# Mutating a minibinder against a DUF86 protein

The target is a DUF86 domain-containing protein from Bacillaceae.

Target sequence: MYFVDRKKIEEALAYMEKCLTLFEERDSWSQSIERLALERISQTVIESIIDVGNNMIDGFIMRDPGSYEDIIDILDDEKVIKPEHKDPLKEIIRLRKVLVQQYSSIDHENLHRTLQGNLDVLKQFPPEVRSYLTKELGPVSAFLPEDDKH

Starting binder sequence: SLREEAIERLREIKEEVRLEKRQIVRELRIEEALLLKEVKKSGENLEEIKKAIIEIFNAKYGEVKEKYTGIDAVIDEAIARLKQ

Backbone model:
């Protein structure tokens, strides 16, 4: 439970980057199918950030989050992310409630604008995490037995 | 001002505490890895003993998390009070 699953973190980061690339490929998400795709991309990006954050918290023995937004505060406290990225990432995380609990009344124009307005920060999140992992664990995590799990 | 100096010193202490926790966790992970290696060499029932070692070290990690969460909370409260 308290180990750095570097493989799982990298898989989530890579998938997040794939979703951001798909987001960038279109200028408009106004058609019915496009709106559903935007919802799924947005939710997947958010869940990737949450999953990476929880794995970092567990693996580096950080404090427990009190909310999804608190995950971002913890990553800032631990110097995983730049301080100026905190508020942009929290804005993205707040969309989770809309996407999950208010799914029948989503404002897709606002969803699009929010992702677009924070896109630069979203694209920097994967390299920030990778940089932290390299800095804290070195190029190889020789002491973390990934192959010894059940 | 004295308040600003106190806040800056508390932020420095918070950084020192963060680095201390990281070093303690690194040392525990090294100790755990070495112990698991010794069990592998012994030729005994590896799965049962391995699980016991993992459980012991998970308790140690939990203790570190509890201690440093508490220290962080005290520092954060002190900073917040100085900013009022």
């Amino acid at each position: 439970m308290y180990f750095v699953d570097r493989k799982k973190i990298e898989e989530a980061l890579a998938y997040m980057e794939k979703c951001l690339t798909l987001f960038e490929e279109r200028d408009s998400w106004s058609q019915s199918i496009e709106r559903l795709a935007l919802e799924r991309i947005s939710q997947t990006v958010i869940e990737s950030i949450i999953d990476v954050g929880n794995n970092m918290i567990d693996g580096f023995i950080m404090r427990d989050p009190g909310s999804y937004e608190d995950i971002i505060d913890i990553l800032d406290d631990e110097k995983v992310i730049k301080p100026e990225h905190k508020d942009p990432l929290k804005e993205i995380i707040r969309l989770r409630k809309v996407l999950v609990q208010q799914y029948s009344s989503i404002d897709h124009e606002n969803l699009h604008r929010t992702l677009q307005g924070n896109l630069d920060v979203l694209k920097q999140f994967p390299p920030e995490v990778r940089s932290y992992l390299t800095k804290e664990l070195g190029p190889v995590s020789a002491f973390l037995p990934e192959d010894d799990k059940h | 001002s004295l308040r600003e100096e106190a806040i800056e010193r508390l932020r420095e202490i918070k950084e020192e505490v963060r680095l201390e926790k990281r070093q303690i966790v690194r040392e525990l992970r090294i100790e755990e890895a070495l112990l698991l290696k010794e069990v592998k060499k012994s030729g005994e029932n590896l799965e049962e003993i391995k699980k016991a070692i993992i459980e012991i070290f998970n308790a140690k990690y939990g203790e570190v998390k509890e201690k440093y969460t508490g220290i962080d909370a005290v520092i954060d409260e002190a900073i917040a009070r100085l900013k009022q």

Every structure here, and every gain, loss or tie, is computed rather than measured.

## Step 1: R18I, R22E, R29M, N58M

These mutations give a large predicted loss against the starting design, which remains the baseline. No reliable pose emerges. In the baseline, the binder's Arg18 hydrogen-bonds to the backbone of target Glu78, Arg22 pairs with target Glu136, Arg29 bonds to the backbone of target Tyr2 and Gly59, and Asn58 rests on that tyrosine. Placing Glu22 near an acid may be costly, but no mutation is isolated.

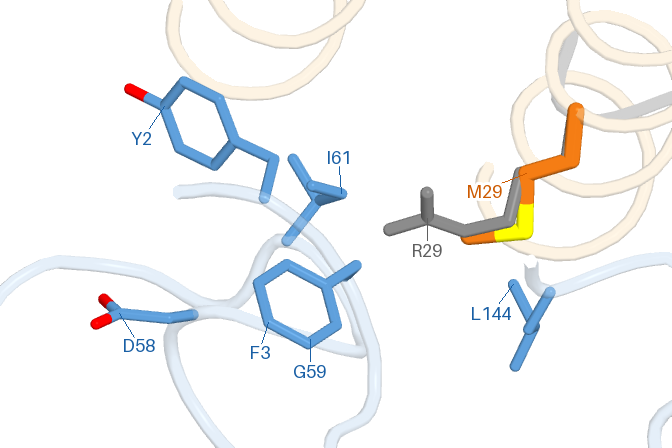
R29M overlaid on the baseline pose, old side chain gray and new orange, with target Tyr2, Phe3 and Gly59 in blue. Here and below, any dashes link polar atoms that lie close in one sampled model; the text counts only contacts that most of the models share.

## Step 2: E15D, R29Q, K51Y, N58M

This set comes out ahead in the prediction and becomes the baseline. The binder's Gln29 keeps the backbone hydrogen bonds to target Tyr2 and Gly59 and adds packing against Phe3. Met58 only grazes the target's Met1 and Tyr2, Asp15 stays marginal, and Tyr51 finds no lasting partner. Elsewhere, binder Glu32 reaches target Met1 and binder Arg18 loses its hydrogen bond. Gln29 is a plausible contributor, though the credit belongs to the set.

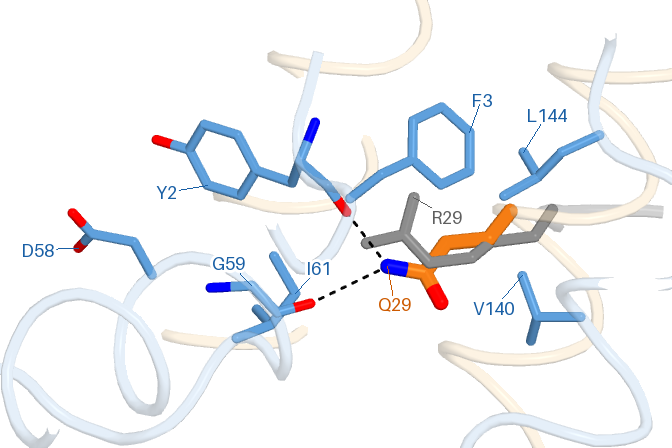
R29Q beside target Tyr2, Phe3 and Gly59.

## Step 3: R18F

R18F ranks far lower and yields no dependable pose. Arg18, on the binder's first helix, lies against target Glu78 and Lys79. A rigid aromatic ring probably suits this charged surface less than a flexible, basic side chain does.

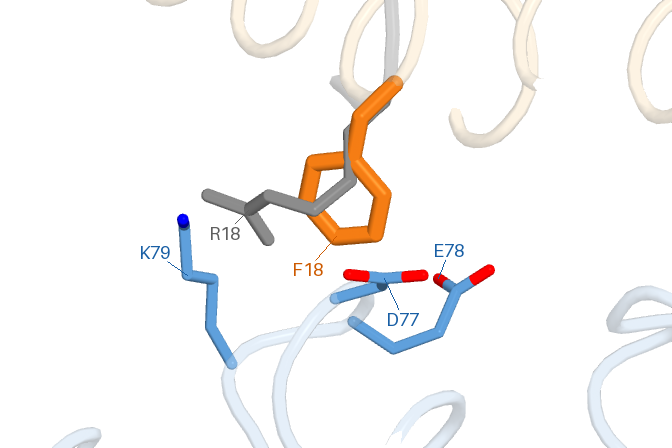
R18F near target Asp77, Glu78 and Lys79.

## Step 4: K21N

The prediction puts K21N far behind. The binder's Lys21 hydrogen-bonds to the backbone of target Ile61 and forms a salt bridge with Glu78, whereas the short, neutral asparagine merely brushes Ile61. New contacts from binder Tyr68 and Asp72 evidently do not compensate, and Asp72 also comes close to the like-charged target Asp77.

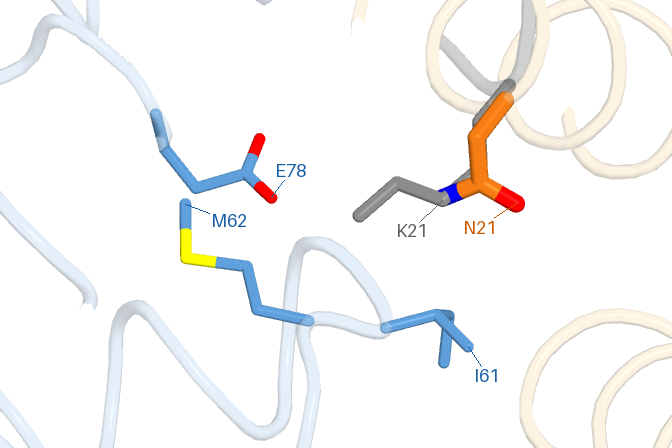
K21N with target Ile61, Met62 and Glu78.

## Step 5: R18A

R18A is a large predicted loss, with no credible placement on the target. Alanine removes most of the side chain that lay along target Glu78 and Lys79. Since both a small and a bulky replacement fare badly, arginine's reach and charge likely matter.

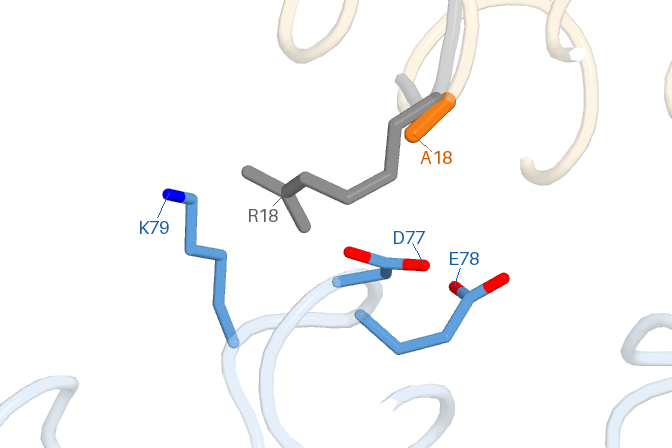
R18A overlaid on the baseline pose near target Asp77, Glu78 and Lys79.

## Step 6: Q29Y

With Q29Y, the design ranks lower. The binder's new tyrosine preserves the backbone bonds to target Tyr2 and Gly59 and packs against Tyr2 as well as Phe3. However, binder Arg26, Glu32 and Lys40 lose their contacts with target Pro139, Met1 and Asp147, respectively. Accommodating the ring may disturb the surrounding interface.

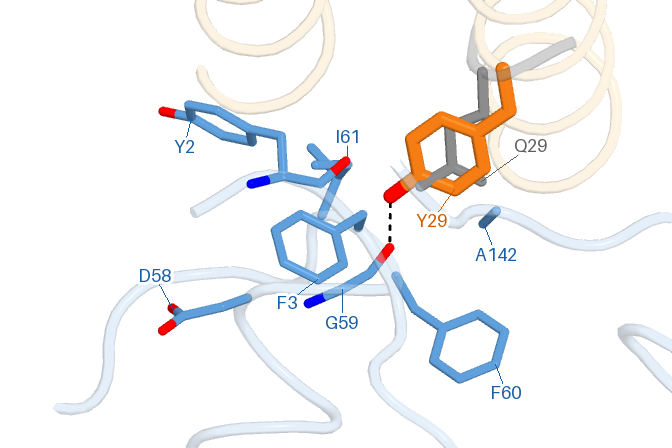
Q29Y among target Tyr2, Phe3 and Gly59.

## Step 7: K21R, E32R, L34V, M58A

Together these come out behind in the prediction. The binder's Arg21 keeps lysine's interactions and adds a bond to the backbone of target Phe60. Arg32 bonds to the target backbone at Met1 and Tyr2, and Ala58 rests on Tyr2. Against that, the smaller Val34 leaves target Phe143, binder Lys14 loses its salt bridge to Asp77, and binder Arg26 leaves Pro139 and Val140. These losses may outweigh the added bonds.

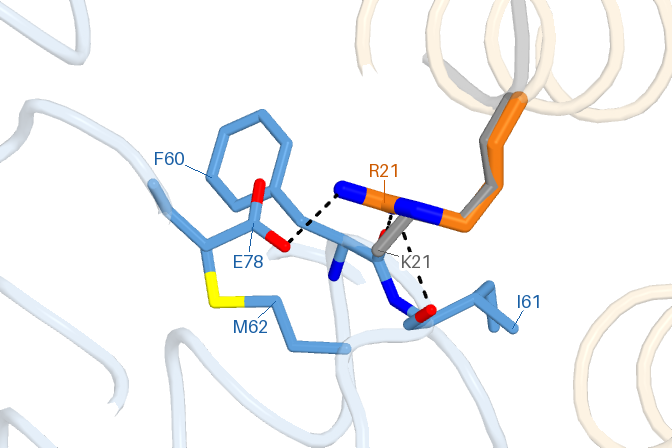
K21R beside target Phe60, Ile61, Met62 and Glu78.

## Step 8: K21M, K40H, I54H, K65Y

This combination ranks far lower, and its pose is unresolved. It removes the binder lysines that pair with target Glu78 (Lys21), Asp147 (Lys40) and Asp64 (Lys65), while binder Ile54 had only skimmed target Met1. Lost charge pairing is a likely cause, though it cannot be assigned to one position.

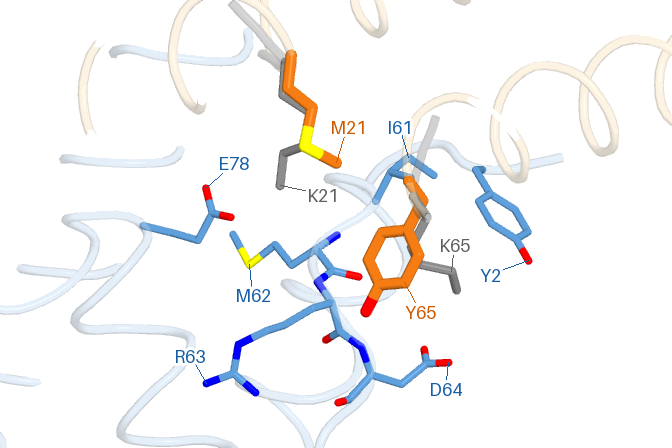
K65Y and K21M overlaid on the baseline pose near target Ile61, Asp64 and Glu78.

## Step 9: K21Y

A large predicted loss follows K21Y, again without a trustworthy pose. Tyrosine has length and can donate a hydrogen bond, but cannot replace the salt bridge to target Glu78. As with asparagine, the result suggests that binder position 21 needs positive charge.

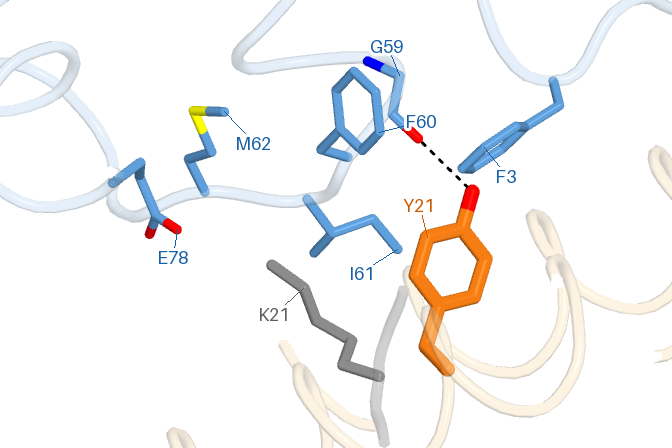
K21Y near target Phe60, Ile61 and Glu78.

## Step 10: R26E

R26E falls far behind in the prediction, leaving the binder's placement uncertain. Its Arg26 pairs with target Glu136 and lies against Pro139 and Val140. Reversing the charge presumably turns attraction into repulsion.

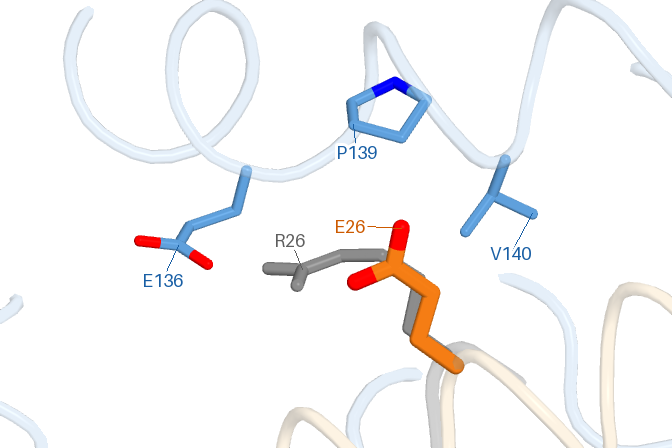
R26E overlaid on the baseline pose by target Glu136, Pro139 and Val140.

## Step 11: D15R, A33S, L34A, L36I

The result is a large predicted loss with no convincing pose. In the baseline, binder Ala33, Leu34 and Leu36 pack against target Leu144, Phe143 and Met1, respectively, and Asp15 just reaches target Lys79. Thinner hydrophobic packing or an arginine near that lysine could each contribute.

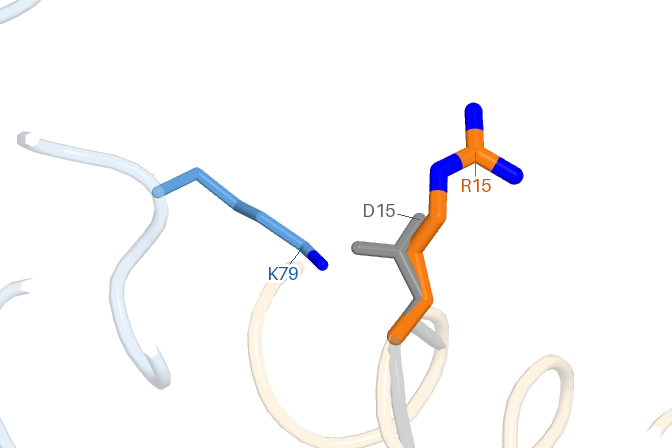
D15R overlaid on the baseline pose beside target Lys79.

## Step 12: T69Q

T69Q ranks lower. On the binder's second helix, glutamine retains threonine's contact with target Arg63 and adds a hydrogen bond to the backbone of Asp64. Yet binder Lys65 loses its packing on Arg63, and binder Gln29 leaves target Phe3. The longer side chain may gain its bond at the expense of fit elsewhere.

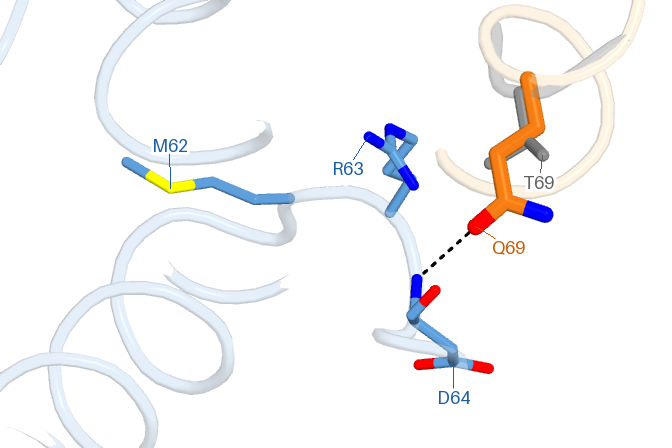
T69Q beside target Met62, Arg63 and Asp64.

## Step 13: K21R, E32R, M58D, E77A

These mutations produce a predicted loss, and the pose shifts. The binder's Arg21 and Arg32 again add bonds to the target backbone, Asp58 lies against target Met1 and Tyr2, and Ala77 stays off the interface. Binder Gln29 loses its bond to Tyr2, and Arg26 leaves target Pro139 and Val140. K21R and E32R recur from step 7, but neither step separates their effects.

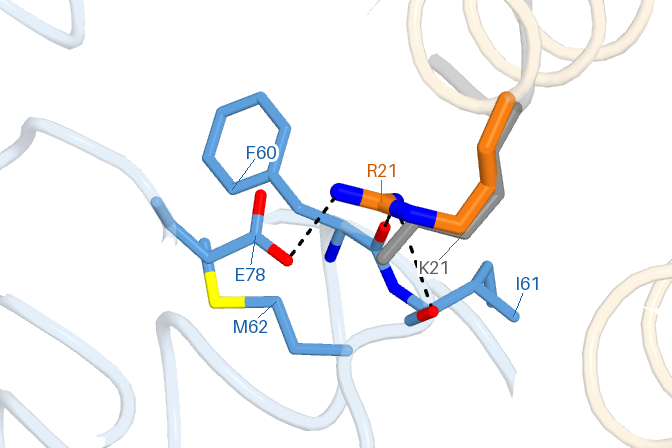
K21R with target Phe60, Ile61 and Glu78.

## Step 14: Y61L

Y61L comes out ahead in the prediction and becomes the baseline. Leucine, on the binder's second helix, packs against target Tyr2 and Ile61 just as tyrosine did. A smaller, wholly nonpolar side chain may fit there more easily, but the contacts do not explain the gain. Binder Arg26 even loses its packing on target Pro139 and Val140, and Glu32 leaves target Met1, so those contacts appear dispensable.

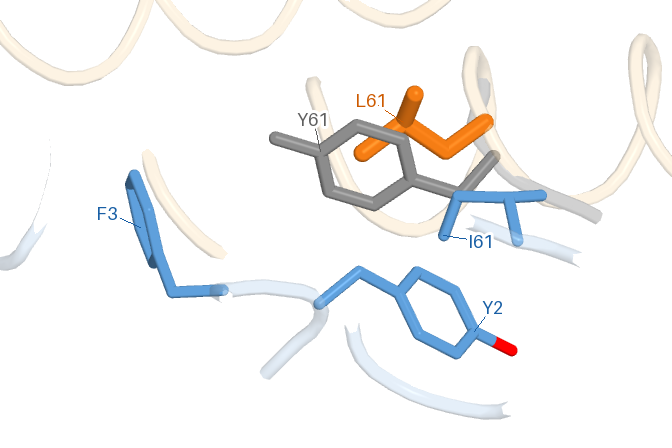
Y61L against target Tyr2, Phe3 and Ile61.

## Step 15: R11K, Q29R, L34M, L46D

This set ranks far lower. The binder's restored Arg29 keeps the backbone bonds to target Tyr2 and Gly59 and touches Val140, while positions 11, 34 and 46 have no persistent contact before or after. Binder Glu32 and Thr69 leave target Phe3 and Arg63, although Lys40 regains target Asp147. These modest changes hardly explain so large a drop. Asp46 might unsettle the binder's own loop.

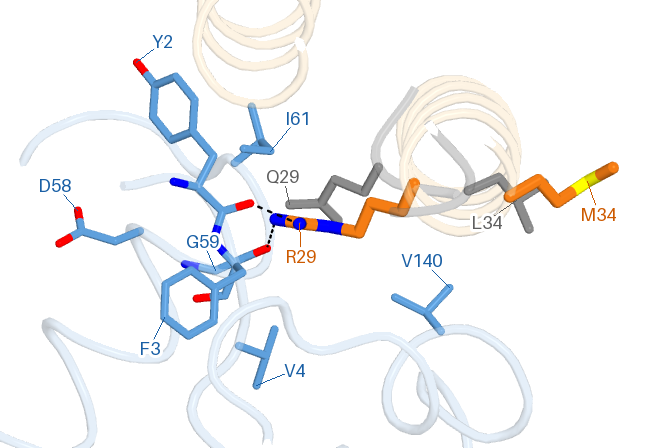
Q29R and L34M with target Tyr2, Gly59 and Val140.

## Step 16: R22Q

For R22Q, the predicted loss is large. The binder's Arg22 both packs against target Glu136 and forms a salt bridge with it, whereas glutamine offers only a hydrogen bond to Tyr132. A neutral polar contact seems a poor substitute for the charge pair.

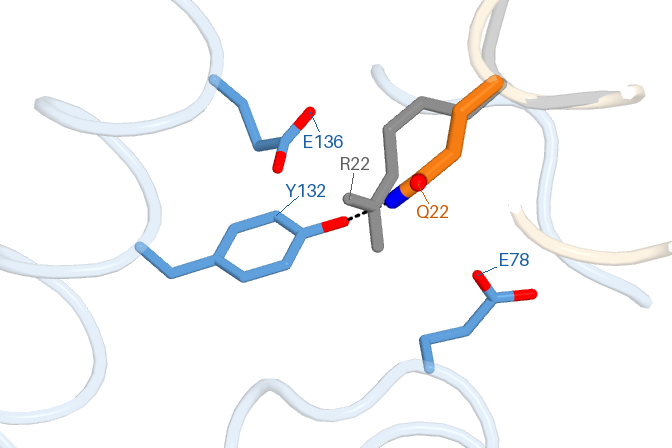
R22Q near target Glu78, Tyr132 and Glu136.

## Step 17: R18W, K21Q, L61I, K65Q

The variant comes out far behind in the prediction and has no well-defined pose. It strips the binder of positive charges facing target Glu78 and Asp64 and changes the branching of the side chain against target Tyr2 and Ile61. This agrees with the single mutations at binder positions 18 and 21, but says little about L61I or K65Q alone.

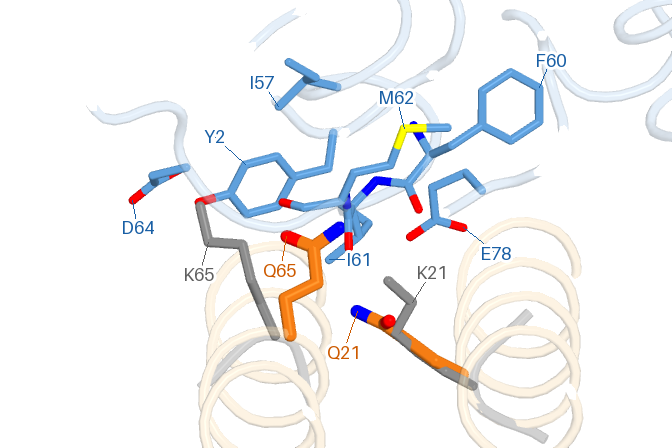
K65Q and K21Q overlaid on the baseline pose near target Ile61, Asp64 and Glu78.

## Step 18: K21R

On its own, K21R ranks about level with the baseline, which stays in place. Arginine keeps the salt bridge to target Glu78 and the backbone bond to Ile61, adding a backbone bond to Phe60 and packing against Met62. Keeping a long, basic side chain appears to matter more than these extras. The losses in steps 7 and 13 therefore more likely involve the accompanying mutations.

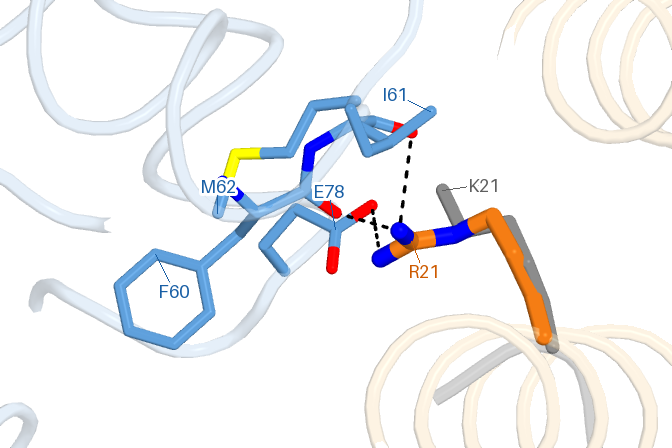
K21R among target Phe60, Ile61, Met62 and Glu78.

## The resulting design

The best design overall comes from step 14 and carries E15D, R29Q, K51Y, N58M and Y61L. It ranks higher than the starting binder, and its interface is predicted with confidence.

Final binder sequence: SLREEAIERLREIKDEVRLEKRQIVRELQIEEALLLKEVKKSGENLEEIKYAIIEIFMAKLGEVKEKYTGIDAVIDEAIARLKQ

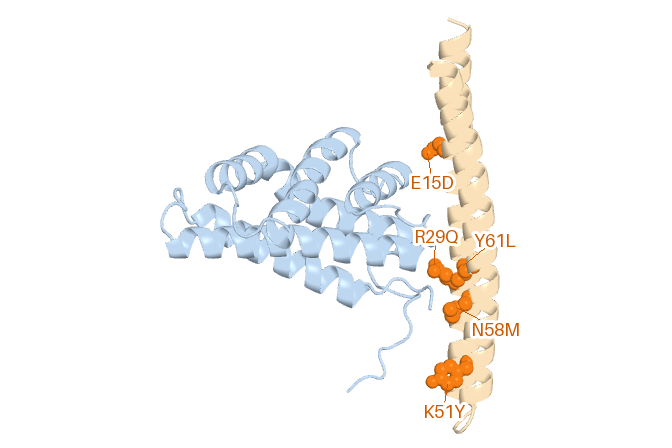
The whole final complex, target pale blue and binder pale orange, with side chains that differ from the start as orange spheres.

## What this target wants from a binder

Above all, the predictions favor long, basic side chains on the binder's first helix. Position 21 takes lysine or arginine, bridging target Glu78 and the Ile61 backbone. Arg18 lies along target Glu78 and Lys79, while Arg22 and Arg26 pair with target Glu136. Every single mutation that removes one of these charges brings a large predicted loss. Binder Lys14 and Lys65 also pair with target Asp77 and Asp64, although neither is tested alone.

Around the target's Tyr2, Phe3 and Ile61, the predictions favor moderately sized side chains: leucine over tyrosine at binder position 61, and glutamine over tyrosine at 29, where it bonds to the target backbone. Binder Val25, Glu32 and Met58 complete this patch, without individual tests. Against target Arg63, threonine is preferred to glutamine at binder position 69.

The predictions argue against neutral or acidic replacements for the key basic residues, and against enlarging a side chain merely to add contacts, since the extra contacts from Q29Y, T69Q and K21R bring no predicted gain.